Design review of a minibinder against toxin RelG

A phenylalanine on a strand of the bacterial toxin RelG lay at the center of the binding site, where that strand met a helical surface bearing both hydrophobic and charged side chains.

Target sequence: MAEYKVYFRESVEKDFSTIPKKDLQKILRRIAALPEDPRPQRHEKLTGQERYRIRQGRYRIVYSIQDKELTVWVVKVGHRKDIYR

Starting binder sequence: HLRATLAHYRRDVDGVVGQADRFLKKAKKQKSADYYRLAIVAYQMGITFAKREAEFLGELTGYTKELDELAAKYVAYMEKQKKEAEELLAAL

In silico complex, binder last:
């Protein structure tokens, strides 16, 4: 059974620096589940560019999927009120 | 074809290892707990990927022994790096 690679866009490294330790650990645990199941229960939103969003508490994890390359790119992580800023 | 299969495997695993190595380097340079946590998770995901990709490609191609041997080398490296990152994080 194939597993997806997970990469983080460089800007996400900065996103993580603003997140409290306890929340970051939970977010990373959710991200660590993406290799086996990149489309978890619930939602595919905003398809056109293969963009997906999942929740972890008050935070949102936005990622893209490249199925041909078995690759997930984490593109943004942020508080729900800040995710579109 | 064995060479192409191994080259494909190496290319993919080198990518995930390289990302984890970059996080660890930044963690050491900046003495950053956040980068250490990123490195640790990146190595853990890389270890899982290296094992499962070798199993998948081995089942697909029949080159199970060759892929398992190559995966074992990558896993040993990443486990060593992950342990170092954990020790350095704990020392902050």
């Amino acid at each position: 059974m194939a597993e997806y690679k997970v990469y983080f866009r460089e800007s996400v490294e900065k996103d993580f620096s603003t997140i409290p330790k306890k929340d970051l650990q939970k977010i990373l645990r959710r991200i660590a589940a993406l290799p086996e199941d990149p489309r978890p229960q619930r939602h595919e939103k905003l398809t056109g560019q293969e963009r997906y969003r999942i929740r972890q508490g008050r935070y949102r994890i936005v990622y893209s999927i490249q199925d041909k390359e078995l690759t997930v790119w984490v593109v943004k992580v942020g508080h729900r009120k800040d995710i579109y800023r | 074809h064995l060479r192409a299969t191994l080259a494909h495997y190496r290319r993919d695993v080198d990518g995930v290892v390289g990302q984890a190595d970059r996080f660890l380097k930044k963690a050491k340079k900046q003495k950053s707990a956040d980068y250490y946590r990123l490195a640790i998770v990146a190595y853990q995901m890389g270890i899982t990927f290296a094992k499962r990709e070798a199993e998948f490609l081995g089942e697909l191609t029949g080159y199970t022994k060759e892929l398992d041997e190559l995966a074992a080398k990558y896993v040993a490296y990443m486990e060593k790096q992950k342990k170092e990152a954990e020790e350095l994080l704990a020392a902050l």

The 92-residue binder approached this residue, RelG's Phe8, with two helices. Helix 1 followed the target's strand from Lys5 to Phe8 and reached its Glu13, while helix 2 spanned the strand and the neighboring helices. All structures and outcomes here were computed, and none was tested by experiment. Mutations refer to the binder, and each variant was built on and compared with the incumbent, the best design up to that point.

1. Adding p.Phe23Ile + p.Arg52Asn was predicted to weaken binding. In helix 1, Phe23 had rested against RelG's Phe8 and Glu13, while Arg52 in helix 2 had formed salt bridges with RelG's Glu3 and Glu36. The variant could not be placed reliably, so either the lost ring or the lost charge may have mattered. The starting design remained the incumbent.

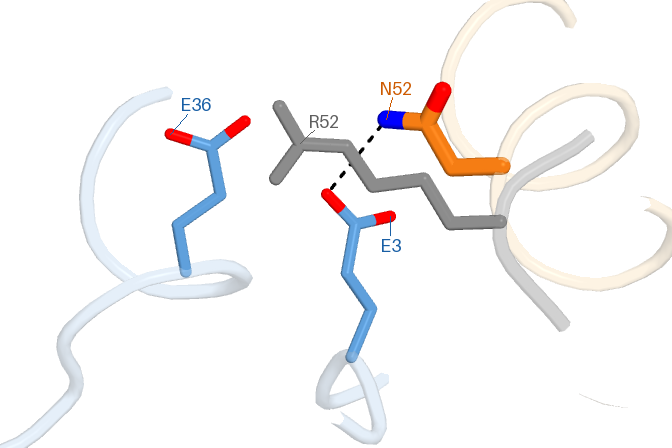
Mutation p.Arg52Asn, with the old side chain in gray, the new one in orange, and RelG's Glu3 and Glu36 in blue. Here and below, any dashes link polar atoms that lie close in one sampled model; the text counts only contacts that most of the models share.

2. The pair p.Tyr35Trp + p.Phe56Arg was computed to be unfavorable for binding and was dropped. In helix 2, Tyr35 had hydrogen-bonded to RelG's Glu13, and Phe56 had covered the target's Met1 and Ala2. No dependable pose emerged. Losing the tyrosine hydroxyl and placing a charge against nonpolar residues were both plausible costs.

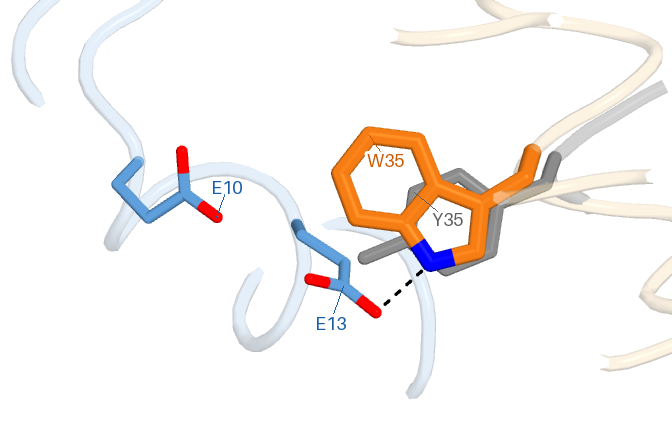
Mutation p.Tyr35Trp beside RelG's Glu10 and Glu13.

3. Variant p.Tyr35Leu + p.Arg37Glu was predicted to be strongly affinity-enhancing and became the incumbent. Arg37 in helix 2 had sat near RelG's Lys21, bringing like charges together, whereas Glu37 hydrogen-bonded to the target's Gln25. Leu35 still touched RelG's Glu13 but could not hydrogen-bond to it. Relief of repulsion was a reasonable explanation, although neither mutation was tried alone.

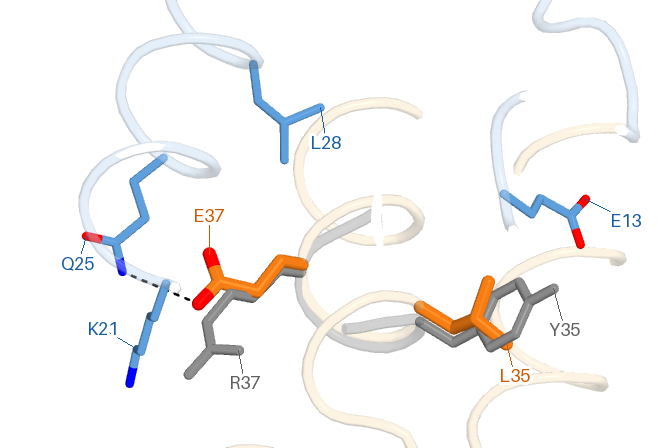
Mutations p.Tyr35Leu + p.Arg37Glu with RelG's Glu13, Lys21, Gln25 and Leu28.

4. Introducing p.Gln19Tyr + p.Lys26Arg was expected to make binding much weaker, and the incumbent stood. In helix 1, Gln19 had hydrogen-bonded to the backbone of RelG's Val6 and Phe8, and Lys26 had paired with the target's Glu10 and Glu13. The variant's placement was uncertain. A glutamine amide offers a strand both a donor and an acceptor, in a geometry tyrosine probably could not copy, though the bulkier arginine may also have contributed.

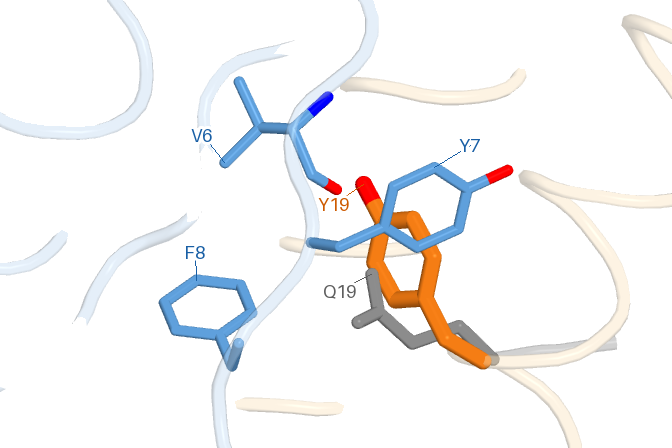
Mutation p.Gln19Tyr, overlaid on the earlier design's pose, with RelG's Val6, Tyr7 and Phe8.

5. The combination p.Leu35Ile + p.Glu37Lys was modelled as highly unfavorable and was set aside. Leu35 had contacted RelG's Glu13, and Glu37 had bonded to its Gln25, but their replacements could not be positioned with confidence. Lysine presumably restored the repulsion with the target's Lys21, and beta-branched isoleucine may have suited the helix less well.

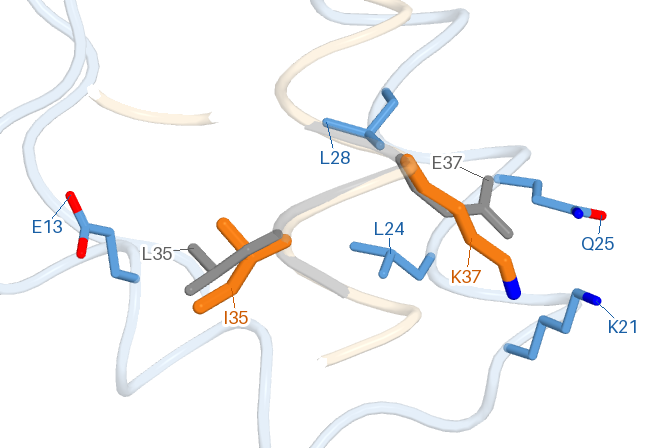
Mutations p.Leu35Ile + p.Glu37Lys, overlaid on the earlier design's pose, near RelG's Glu13, Lys21 and Gln25.

6. Variant p.Val16Leu was computed to be affinity-enhancing and was carried forward. Like valine, leucine at this helix 1 position lay against RelG's Lys5 and Tyr7, although a backbone hydrogen bond to that tyrosine was absent from this model. The contacts did not explain the gain, but the longer side chain may have filled the space more snugly.

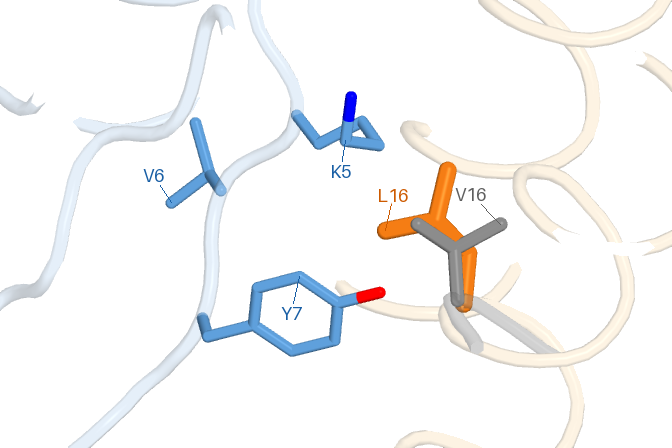
Mutation p.Val16Leu against RelG's Lys5, Val6 and Tyr7.

7. Adding p.Leu16Tyr + p.Val41Met was predicted to weaken binding greatly, so neither was kept. Tyr16 retained RelG's Lys5 and hydrogen-bonded to the backbone of its Val6, but lost contact with its Tyr7. In helix 2, Met41 reached the target's Arg29 as well as the Leu28 that valine had touched, while the binder's Phe49 parted from RelG's Glu3. The new contacts apparently did not make up for the lost packing.

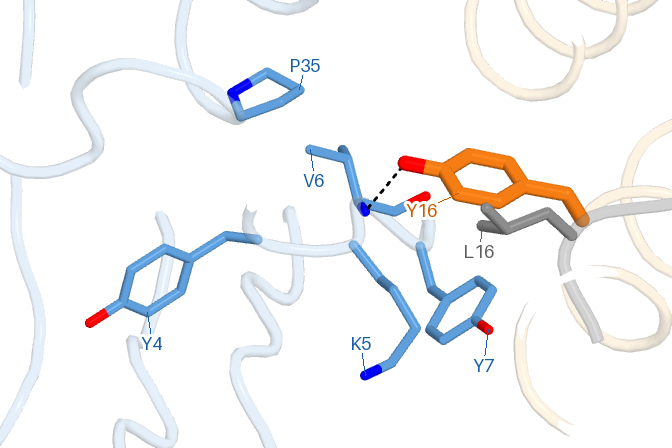
Mutation p.Leu16Tyr with RelG's Tyr4, Lys5, Val6, Tyr7 and Pro35.

8. The pair p.Gly15Val + p.Phe49Trp was very unfavorable for predicted binding and was discarded. Gly15 in helix 1 had only grazed RelG's Tyr7, and Phe49 in helix 2 had lain across the target's Glu3 and Lys5. Both mutations added bulk near the strand, which suggested crowding, but there was no trustworthy pose to confirm it.

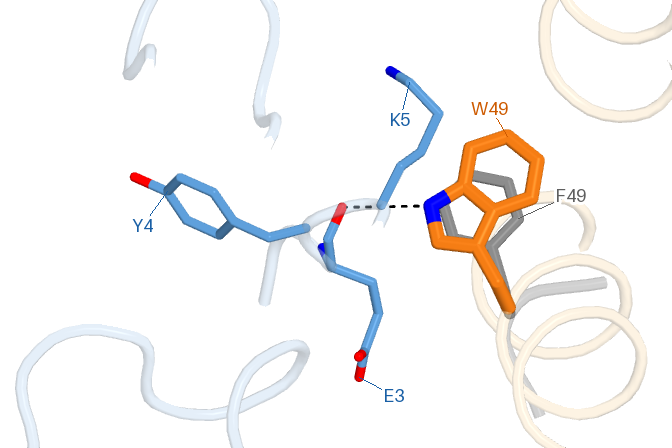
Mutation p.Phe49Trp beside RelG's Glu3, Tyr4 and Lys5.

9. Variant p.Leu16Trp was modelled as sharply affinity-lowering, and leucine stayed. This mutation alone left the binder without a reliable placement. The indole was probably too large for the spot leucine had occupied against RelG's Lys5 and Tyr7.

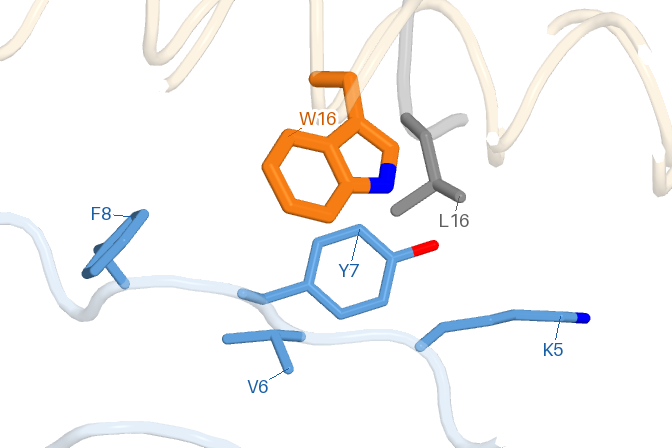
Mutation p.Leu16Trp with RelG's Lys5, Val6, Tyr7 and Phe8.

10. Introducing p.Leu38Tyr was expected to make binding far weaker, and it was not retained. Leu38 in helix 2 had nestled against RelG's Phe8 and Phe16. The resulting complex was too uncertain to read, but a longer, rigid side chain with a polar tip probably fitted this hydrophobic patch poorly.

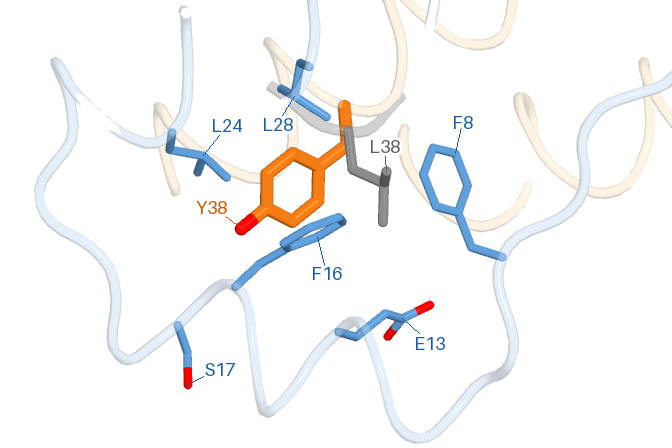
Mutation p.Leu38Tyr among RelG's Phe8, Phe16, Leu24 and Leu28.

11. The combination p.Val41Phe + p.Arg52Lys was computed to be roughly neutral for binding, leaving the incumbent in place. Phe41 kept valine's contact with RelG's Leu28 and added its Phe8, Ile31 and Ala32, while Lys52 preserved the salt bridges to the target's Glu3 and Glu36. However, the binder's Met45 lost contact with RelG's Phe8, and the binder's Asp34 lost its hydrogen bond to RelG's Ser17. Gains and losses may have cancelled.

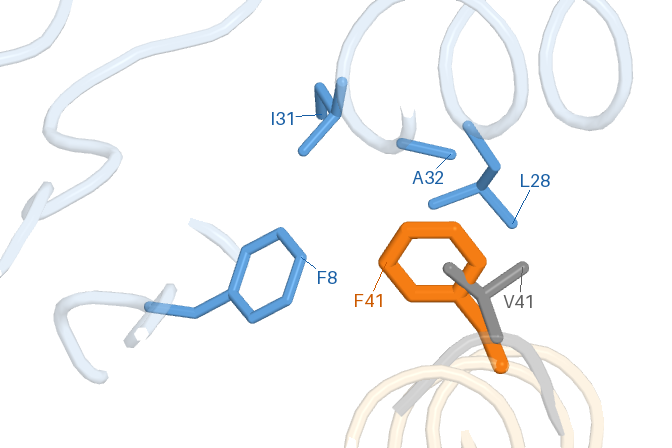
Mutation p.Val41Phe with RelG's Phe8, Leu28, Ile31 and Ala32.

12. Variant p.Asp34Gly + p.Leu38Glu was predicted to be strongly affinity-lowering and was dropped. Asp34 in helix 2 had hydrogen-bonded to the backbone of RelG's Ser17, and Leu38 had covered the target's Phe8 and Phe16. No clear binding mode remained. Burying a carboxylate against aromatic rings was probably costly, and glycine may also have loosened the helix.

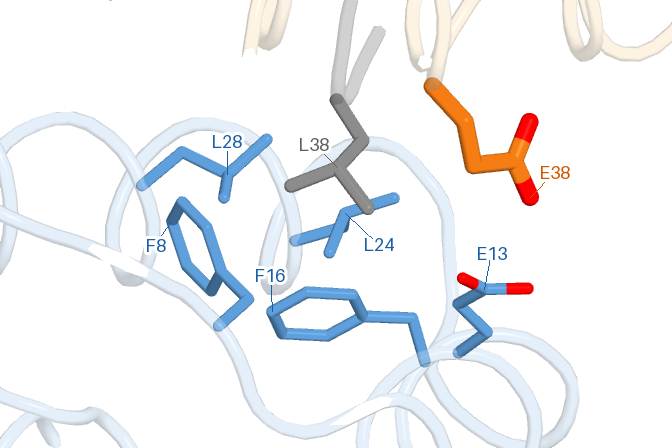
Mutation p.Leu38Glu, overlaid on the earlier design's pose, among RelG's Phe8, Glu13, Phe16, Leu24 and Leu28.

13. Adding p.Met45Lys was expected to weaken binding severely, so methionine stayed. From helix 2, Met45 had reached a nonpolar patch formed by RelG's Val6, Phe8, Ala32 and Pro35. The variant could not be placed with confidence. Because lysine is similar in length and flexibility, its charge was the likely cause.

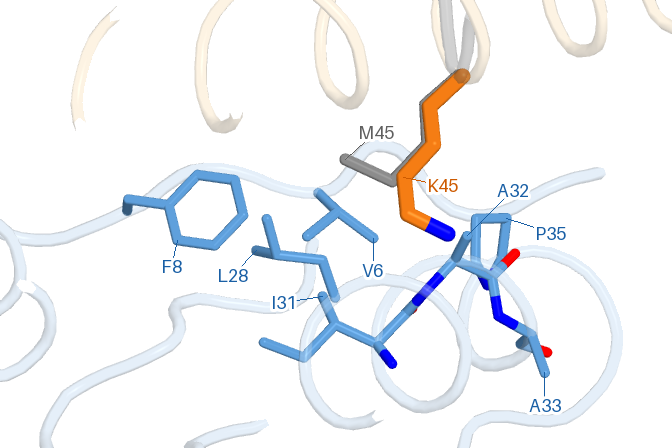
Mutation p.Met45Lys, overlaid on the earlier design's pose, near RelG's Val6, Phe8, Ala32 and Pro35.

14. The pair p.Asp34Met + p.Leu35Tyr was modelled as favorable for binding and gave the new incumbent. Met34 traded the hydrogen bond to RelG's Ser17 backbone for packing across its Phe16, Ser17 and Leu24, and Tyr35 restored the bond to its Glu13. The binder's Leu38 also gained RelG's Leu28, while the binder's Lys26 lost its salt bridge to RelG's Glu10. Wider hydrophobic coverage and the recovered hydrogen bond could each have helped.

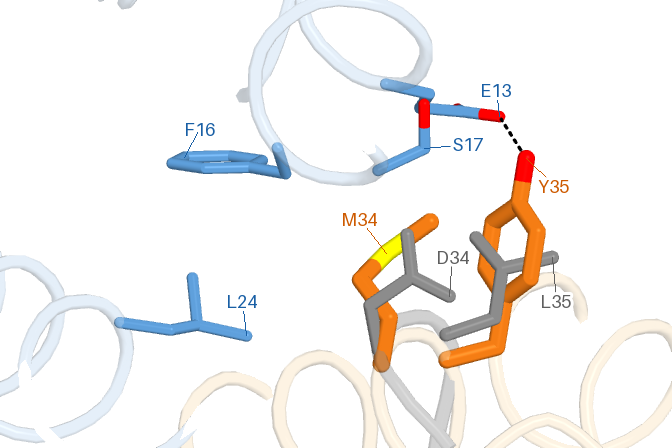
Mutations p.Asp34Met + p.Leu35Tyr with RelG's Glu13, Phe16, Ser17 and Leu24.

15. Variant p.Gly15Trp + p.Phe23Lys was computed to be heavily affinity-lowering and was not kept. Gly15 had made only glancing contact with RelG's Tyr7, while Phe23 had leaned on the target's Phe8 and Glu13. Without a reliable pose, crowding by tryptophan could not be separated from the loss of aromatic packing.

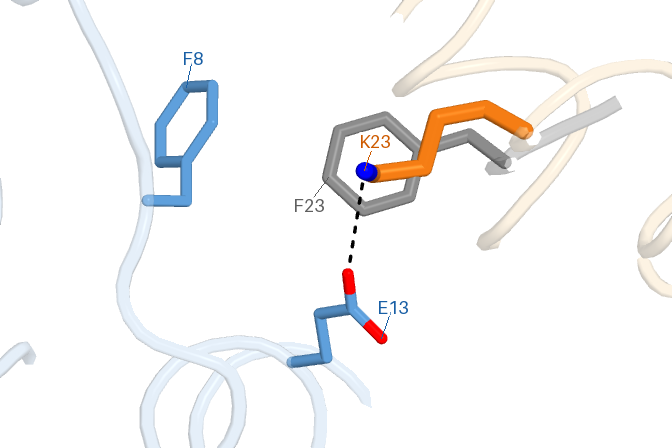
Mutation p.Phe23Lys beside RelG's Phe8 and Glu13.

16. Introducing p.Leu16Phe was predicted to make binding weaker, and the incumbent held. Phe16 still touched RelG's Lys5 but lost the packing and backbone hydrogen bond that the incumbent's Leu16 made with the target's Tyr7. New packing by the binder's Gln19 and Arg52, against RelG's Phe8 and Glu3 respectively, apparently did not compensate. As with tyrosine and tryptophan, a ring seemed a poorer fit here than leucine.

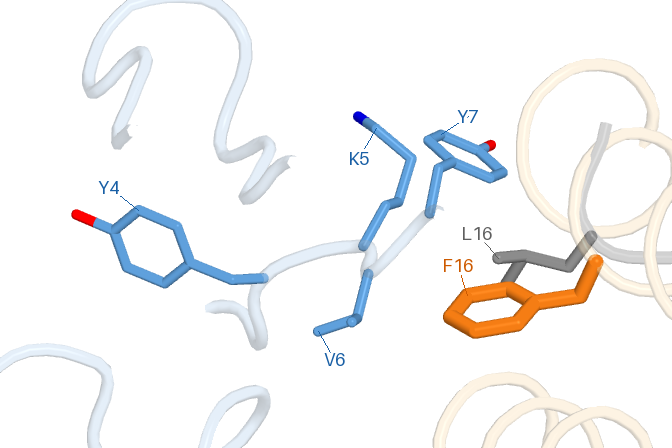
Mutation p.Leu16Phe with RelG's Tyr4, Lys5, Val6 and Tyr7.

The best design overall was variant 14, which had a confidently modelled interface and was predicted to bind far better than the start. It carried p.Val16Leu + p.Asp34Met + p.Arg37Glu, with position 35 back at its original tyrosine.

Final binder sequence: HLRATLAHYRRDVDGLVGQADRFLKKAKKQKSAMYYELAIVAYQMGITFAKREAEFLGELTGYTKELDELAAKYVAYMEKQKKEAEELLAAL

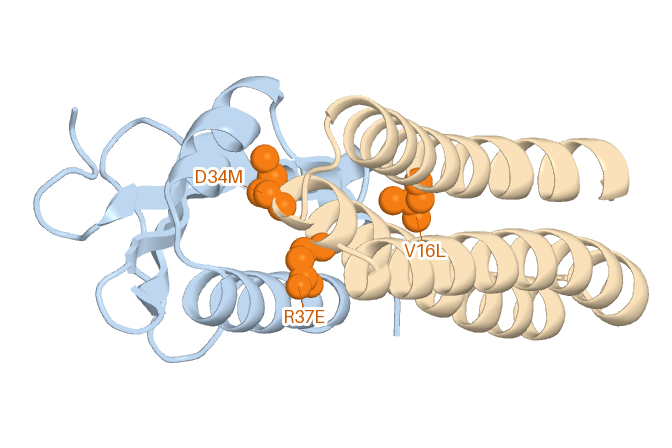
The final complex, with RelG in pale blue, the binder in pale orange and the side chains that differ from the start as orange spheres.

Along RelG's strand, the predictions favored leucine at binder position 16, against the target's Lys5 and Tyr7, and glutamine at 19 to bond with the backbone. Around RelG's Phe8 and Phe16 they favored nonpolar binder residues: Phe23, Met34, Leu38 and Met45. Single mutations supported the choices at 16, 38 and 45, whereas the others rested on paired changes. Valine and phenylalanine both appeared acceptable at binder position 41.

At the polar edges, the favored design set Tyr35 and Lys26 against RelG's Glu13, and Glu37 against its Gln25. Either arginine or lysine at 52 could meet the target's Glu3 and Glu36. The binder's Asp12 paired with RelG's Lys5 but was never varied. The predictions argued against aromatic rings at binder position 16, tyrosine at 38 and lysine at 45. With less certainty, they also disfavored positive charge at 37, negative charge at 38, loss of the ring at 23 and added bulk at 15 or 49.